Residue replacements in a nanobody against a BLUF domain protein

The target was a BLUF domain-containing protein from Comamonadaceae.

Target sequence: MSSPALECFFYHSVLADGQDAGCVSDIIRTARRFNAEHDITGVLVFDGEHFCQYLEGPAGPLGQLIGRLMMDPRHQGFMPLIHQPLQSPRRYAGWSMAFALLDDSAVLAPLLERDADTALGYLEEIQCKLDMA

Starting nanobody, numbered sequentially along the chain: DVQLVESGGGLVQPGGSLRLSCAASESIASATFNAWYRQGPGEQRELVAVIFSGGAINYADSVKGRFTISRDNAKNMVYLLMSNLRPEDTAVYYCNRDSVRPWGQGTQVTVSS

All structures and outcomes here were predicted rather than measured, and real binding may differ.

The first round changed nanobody Asn58 to Phe in CDR2, with Asp98 to Asn and Val100 to Arg in CDR3. Predicted binding was far weaker. Asn58 had rested against target Ile66 and hydrogen-bonded to target His83, while the two CDR3 residues made little or no contact. Phenylalanine cannot form that hydrogen bond, but the variant could not be placed reliably on the target, and no single replacement could be blamed.

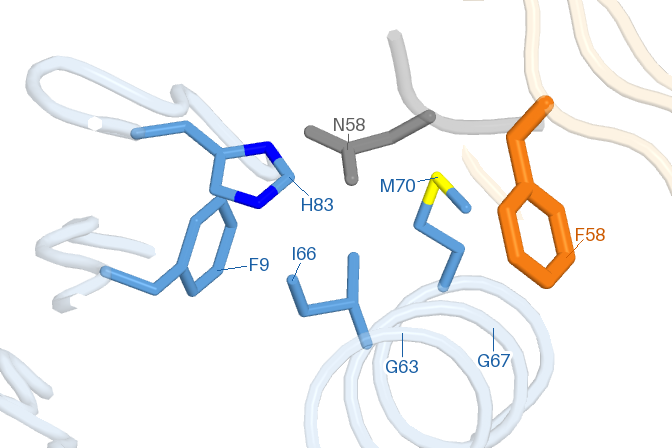
Asn58 to Phe near target Ile66 and His83, with the old side chain gray, the new one orange and target residues blue. The close-ups each come from a single predicted structure, whose polar contacts are dashed; some don't hold up in repeat predictions, and the text doesn't count them.

The starting design remained the parent sequence, and Ala56 to Ser was tried in its CDR2. Computed binding went down sharply. The alanine had leaned on target His83. Adding a hydroxyl may have buried a polar group without giving it a partner, though no dependable complex emerged to show this.

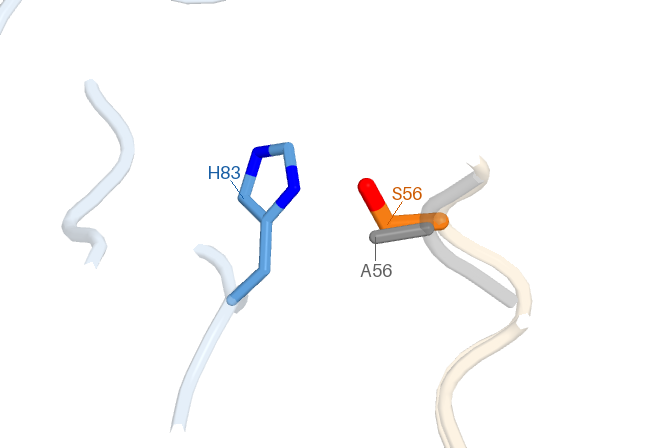
Ala56 to Ser beside target His83, overlaid on the parent pose.

Next, Ser99 to Gly in CDR3 was computed to be highly unfavorable. The serine had no lasting contact with the target, so contacts did not explain why the nanobody lost its defined position.

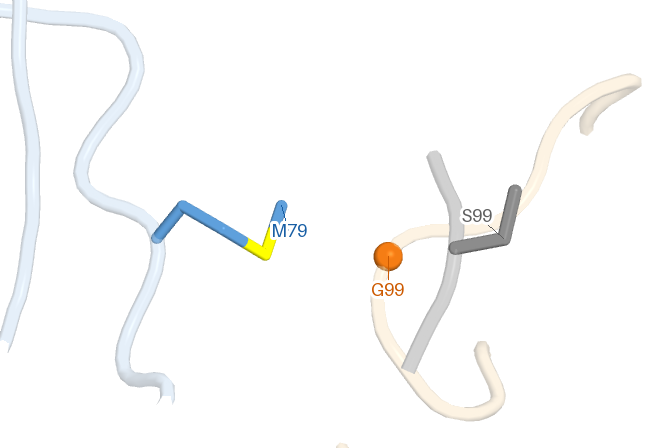
Ser99 to Gly near target Met79, overlaid on the parent pose.

Phe33 to Leu in CDR1 was combined with Asn58 to Gln and Tyr59 to Leu in CDR2. Predicted binding was much weaker, and the arrangement of the complex became uncertain. Phe33 had lain against target Met79, whereas Tyr59 only grazed target Gly67 and Met70. Removing aromatic surface could have contributed, as could moving the amide at position 58 one carbon farther out.

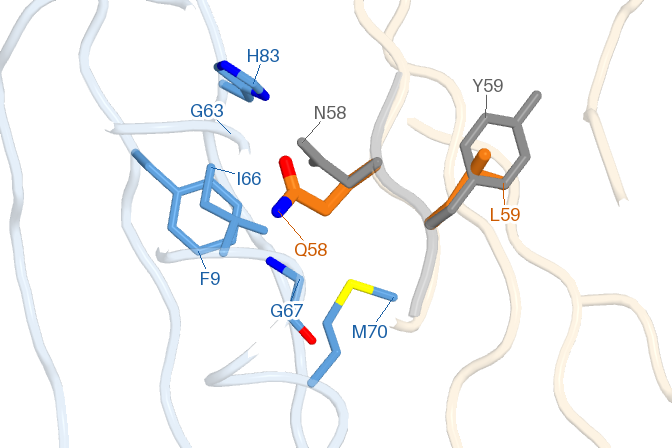
Asn58 to Gln and Tyr59 to Leu near target Ile66, Met70 and His83, overlaid on the parent pose.

With Asn58 to Ser alone, computed binding fell steeply, leaving no trustworthy pose. Serine is also polar, but it was probably too short to both cover target Ile66 on a helix and reach target His83 on a strand. Polarity by itself seemed insufficient here.

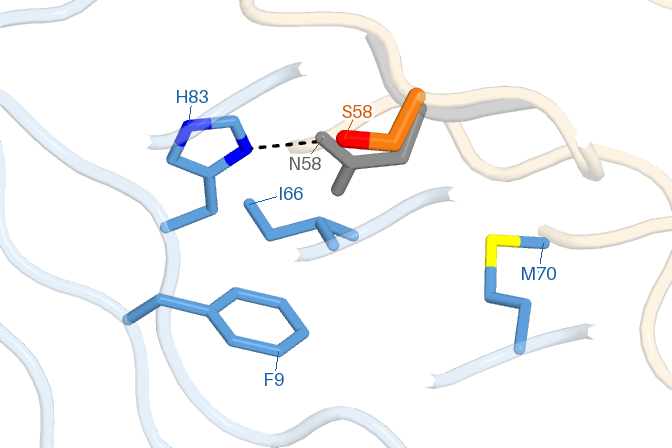
Asn58 to Ser among target Phe9, Ile66, Met70 and His83.

The replacement of Phe52 to Tyr in CDR2 made predicted binding far weaker. The phenyl ring had covered target Pro80, Leu81, Ile82 and His83, a largely nonpolar stretch of strand. The variant found no settled position, perhaps because this site offered neither room nor a partner for the added hydroxyl.

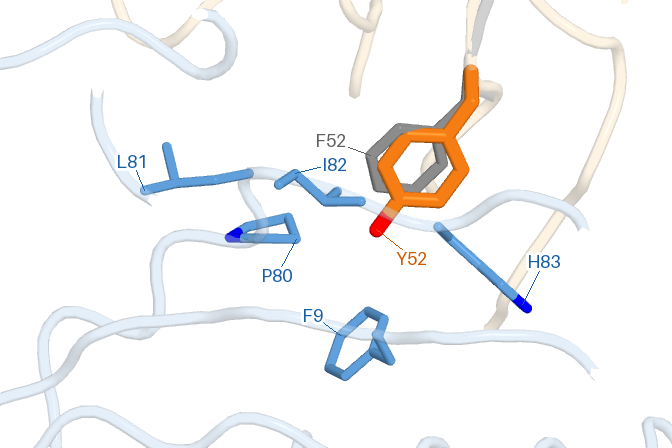
Phe52 to Tyr beside target Pro80 through His83, overlaid on the parent pose.

At the same position, Phe52 to Asp was computed to be strongly unfavorable, again without a reliable complex. A short carboxylate would be expected to give up the ring's broad contact and to pay for shedding water beside target Pro80 and Ile82.

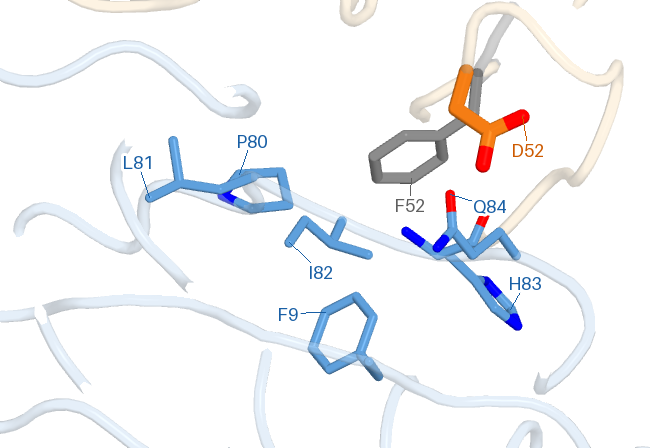
Phe52 to Asp beside target Pro80 through Gln84, overlaid on the parent pose.

When Asp98 to Gly was tried in CDR3, computed binding dropped a long way. The aspartate had not consistently touched the target, so no lost contact accounted for the poorly defined complex. Glycine's extra backbone freedom may have altered the loop.

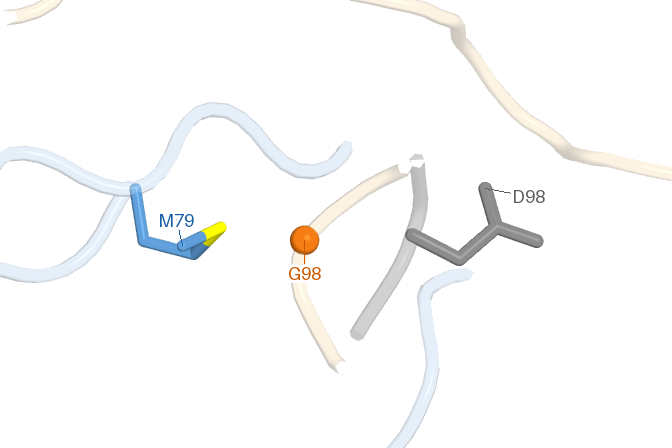
Asp98 to Gly near target Met79, overlaid on the parent pose.

The next round changed Thr32 to Ser in CDR1, and predicted binding was stronger. Threonine had sat against target Ala116, while serine, one methyl group smaller, only brushed target Ala116 and Asp117. The gains appeared in the nanobody framework, where Tyr37 formed a hydrogen bond to the backbone of target Phe78 and Gln44 settled against target Gln76. Trimming the side chain may have let the nanobody seat itself differently. This variant became the parent sequence.

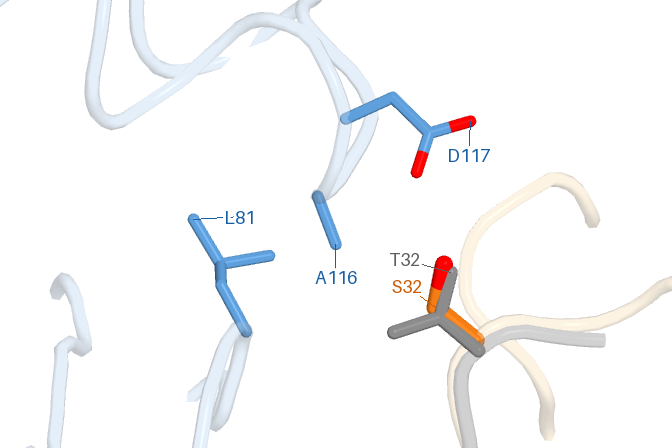
Thr32 to Ser near target Leu81, Ala116 and Asp117.

On that background came Phe52 to Leu, Asn58 to Phe and, in CDR3, Arg101 to Ser. Computed binding went far down, and the nanobody's placement was unclear. Arg101 had made no regular contact, which pointed suspicion at CDR2. There the ring over target Pro80, Ile82 and His83 and the amide bonded to target His83 were both removed, although their effects were not separated.

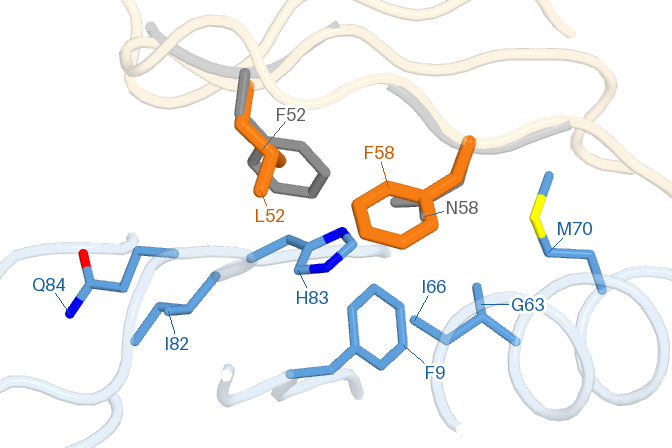
Asn58 to Phe and Phe52 to Leu near target Ile66, Ile82 and His83, overlaid on the parent pose.

Asn58 to His followed and gave much weaker predicted binding, with no convincing pose. Histidine can donate and accept hydrogen bonds, but its bulkier ring presumably could not reproduce the fit of asparagine between target Ile66 and His83.

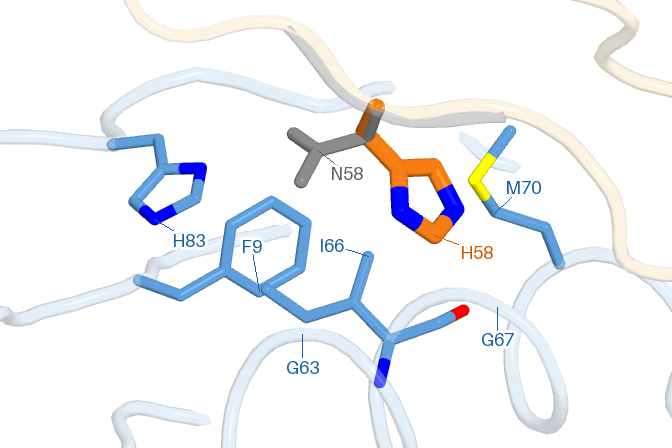
Asn58 to His near target Ile66, Met70 and His83, overlaid on the parent pose.

Together, Phe33 to Met, Phe52 to Leu and Asp98 to Tyr were computed to be very unfavorable. In the parent sequence, Phe33 lay on target Met79 and Pro80, and Phe52 continued along the same strand. Methionine and leucine are hydrophobic but lack a flat aromatic face, which may have mattered. With simultaneous replacements and an unresolved complex, the cause stayed open.

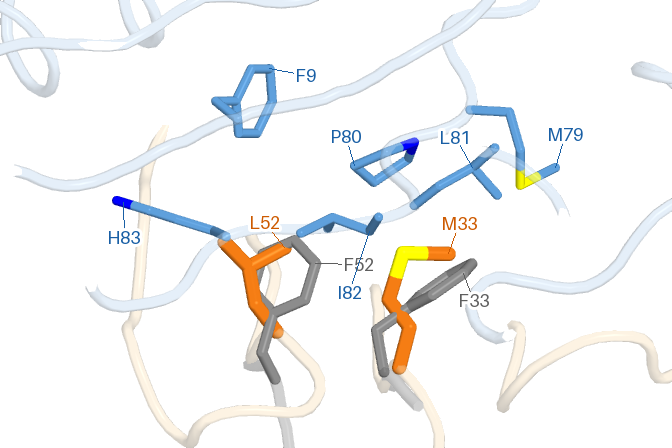
Phe52 to Leu and Phe33 to Met along target Met79 through His83, overlaid on the parent pose.

After Gly54 to Ser in CDR2, predicted binding was far weaker and the docking uncertain. The glycine had no persistent target contact to lose. It may instead have allowed a backbone turn that positioned its neighbors, including nanobody Phe52.

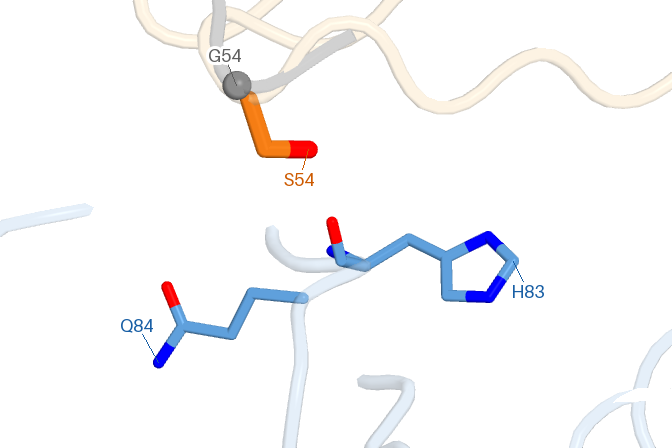
Gly54 to Ser near target His83 and Gln84, overlaid on the parent pose.

Another round joined Ala56 to Asn with Ser99 to Gly and Val100 to Arg. Computed binding went up. Asn56 kept the contact with target His83 and added a hydrogen bond to its backbone, which the shorter serine tried earlier may have been unable to reach. Gly99 only skimmed target Met79, and Arg100 found no steady partner. The new bond was a plausible source of the gain, but it was not tested in isolation. Ser99 to Gly had been very costly alone in the starting design, so its effect apparently depended on the surrounding sequence. All three replacements joined Ser32 in the parent sequence.

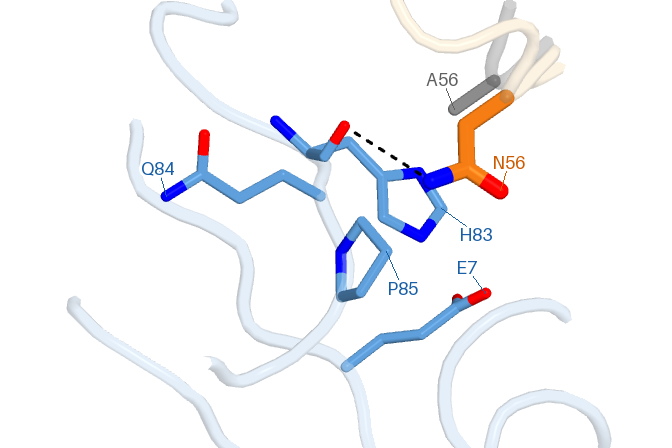
Ala56 to Asn among target Glu7, His83, Gln84 and Pro85.

Asp98 to Asn was then tried by itself, and predicted binding weakened. Neither side chain engaged the target consistently, but nanobody Phe33 lost a contact it had made with target Leu81 in the parent sequence. Removing the charge may have shifted the loops relative to one another.

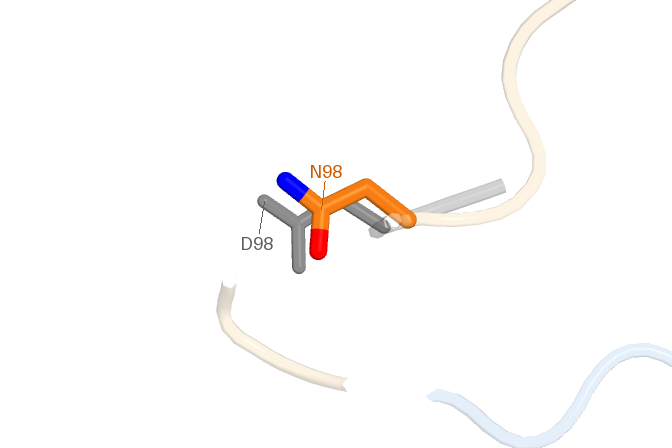
Asp98 to Asn, with no target residue close enough to be drawn.

The combination of Asn34 to Met in CDR1, Gly54 to Ser and Gly99 to Ser sent computed binding sharply down. No reliable complex was obtained, although these positions had offered only the light touch of Gly99 on target Met79. Gly54 to Ser was a reasonable suspect given its earlier result, but the other replacements could have contributed.

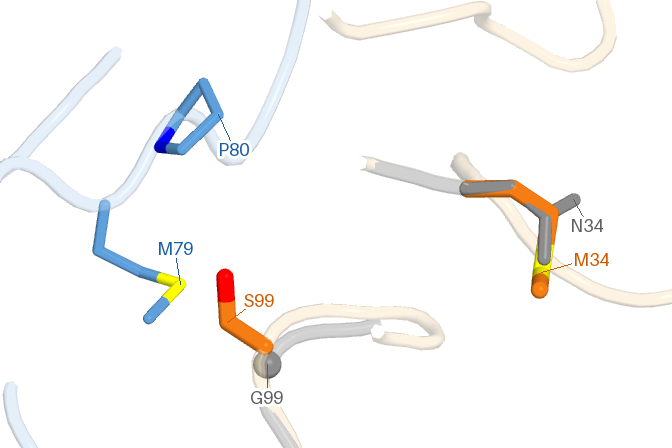
Gly99 to Ser and Asn34 to Met near target Met79 and Pro80, overlaid on the parent pose.

Ser32 to Asn, Asp98 to Asn and Arg100 to Tyr were, as a set, computed to be unfavorable. Asn32 made a hydrogen bond to the backbone of target Leu81, where serine had only brushed target Ala116 and Asp117, and position 100 still had no stable contact. Nanobody Phe33 again lost its contact with target Leu81, as it had with Asp98 to Asn alone. The added hydrogen bond was evidently not enough to offset the costs.

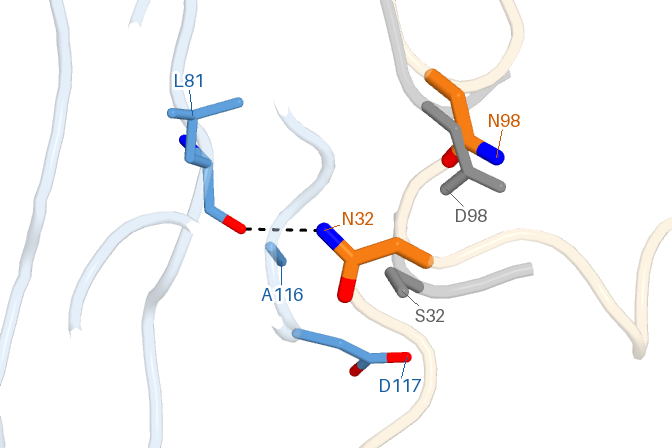
Ser32 to Asn and Asp98 to Asn, with target Leu81, Ala116 and Asp117.

Tyr59 to Phe in CDR2 left predicted binding about the same. Both rings made only glancing contact with target Gly67 and Met70, suggesting that the hydroxyl did little at the interface. The parent sequence kept its tyrosine.

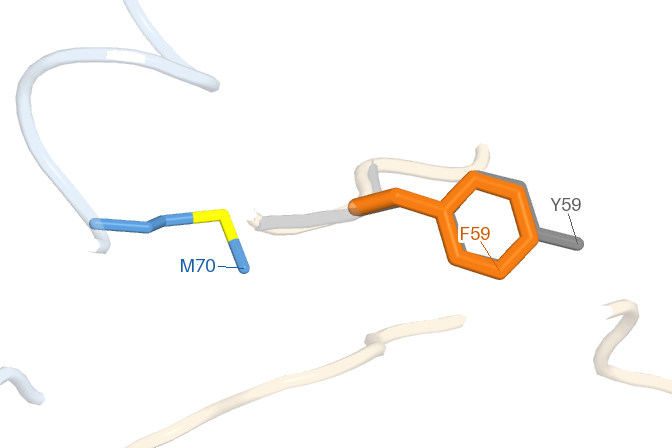
Tyr59 to Phe beside target Met70.

The best design overall carried Thr32 to Ser, Ala56 to Asn, Ser99 to Gly and Val100 to Arg. Its predicted binding was far stronger than that of the starting nanobody, and its interface was modelled with confidence.

Final sequence: DVQLVESGGGLVQPGGSLRLSCAASESIASASFNAWYRQGPGEQRELVAVIFSGGNINYADSVKGRFTISRDNAKNMVYLLMSNLRPEDTAVYYCNRDGRRPWGQGTQVTVSS

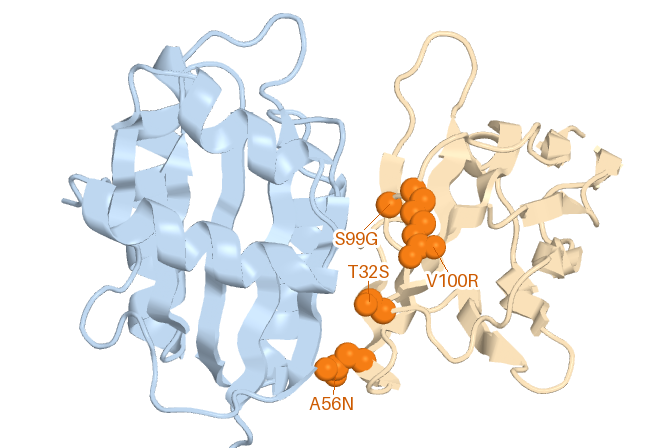
The whole final complex, with the target pale blue, the nanobody pale orange and the side chains that differ from the start as orange spheres.

Against this target, the predictions favored a binder that covered the strand from target Pro80 to His83 with phenylalanines at nanobody positions 33 and 52. They also favored asparagines at 56 and 58, both hydrogen-bonded to target His83, although Asn56 was tested only in combination. The framework carried much of the remaining interface and was never varied. Its nonpolar Leu47, Val50 and Ala60 together covered target Met70, Phe78 and Pro80, while Tyr37 and the backbone of Asp61 bonded to the target backbone at Phe78 and Gly67, respectively.

Around this core, the predictions preferred a small serine at nanobody position 32 and the retention of Gly54 and Asp98, despite their lack of steady contacts. Position 59 accepted either tyrosine or phenylalanine. The replacements they argued against at the interface were a hydroxyl or negative charge at 52, serine at 56, and every tested alternative to asparagine at 58.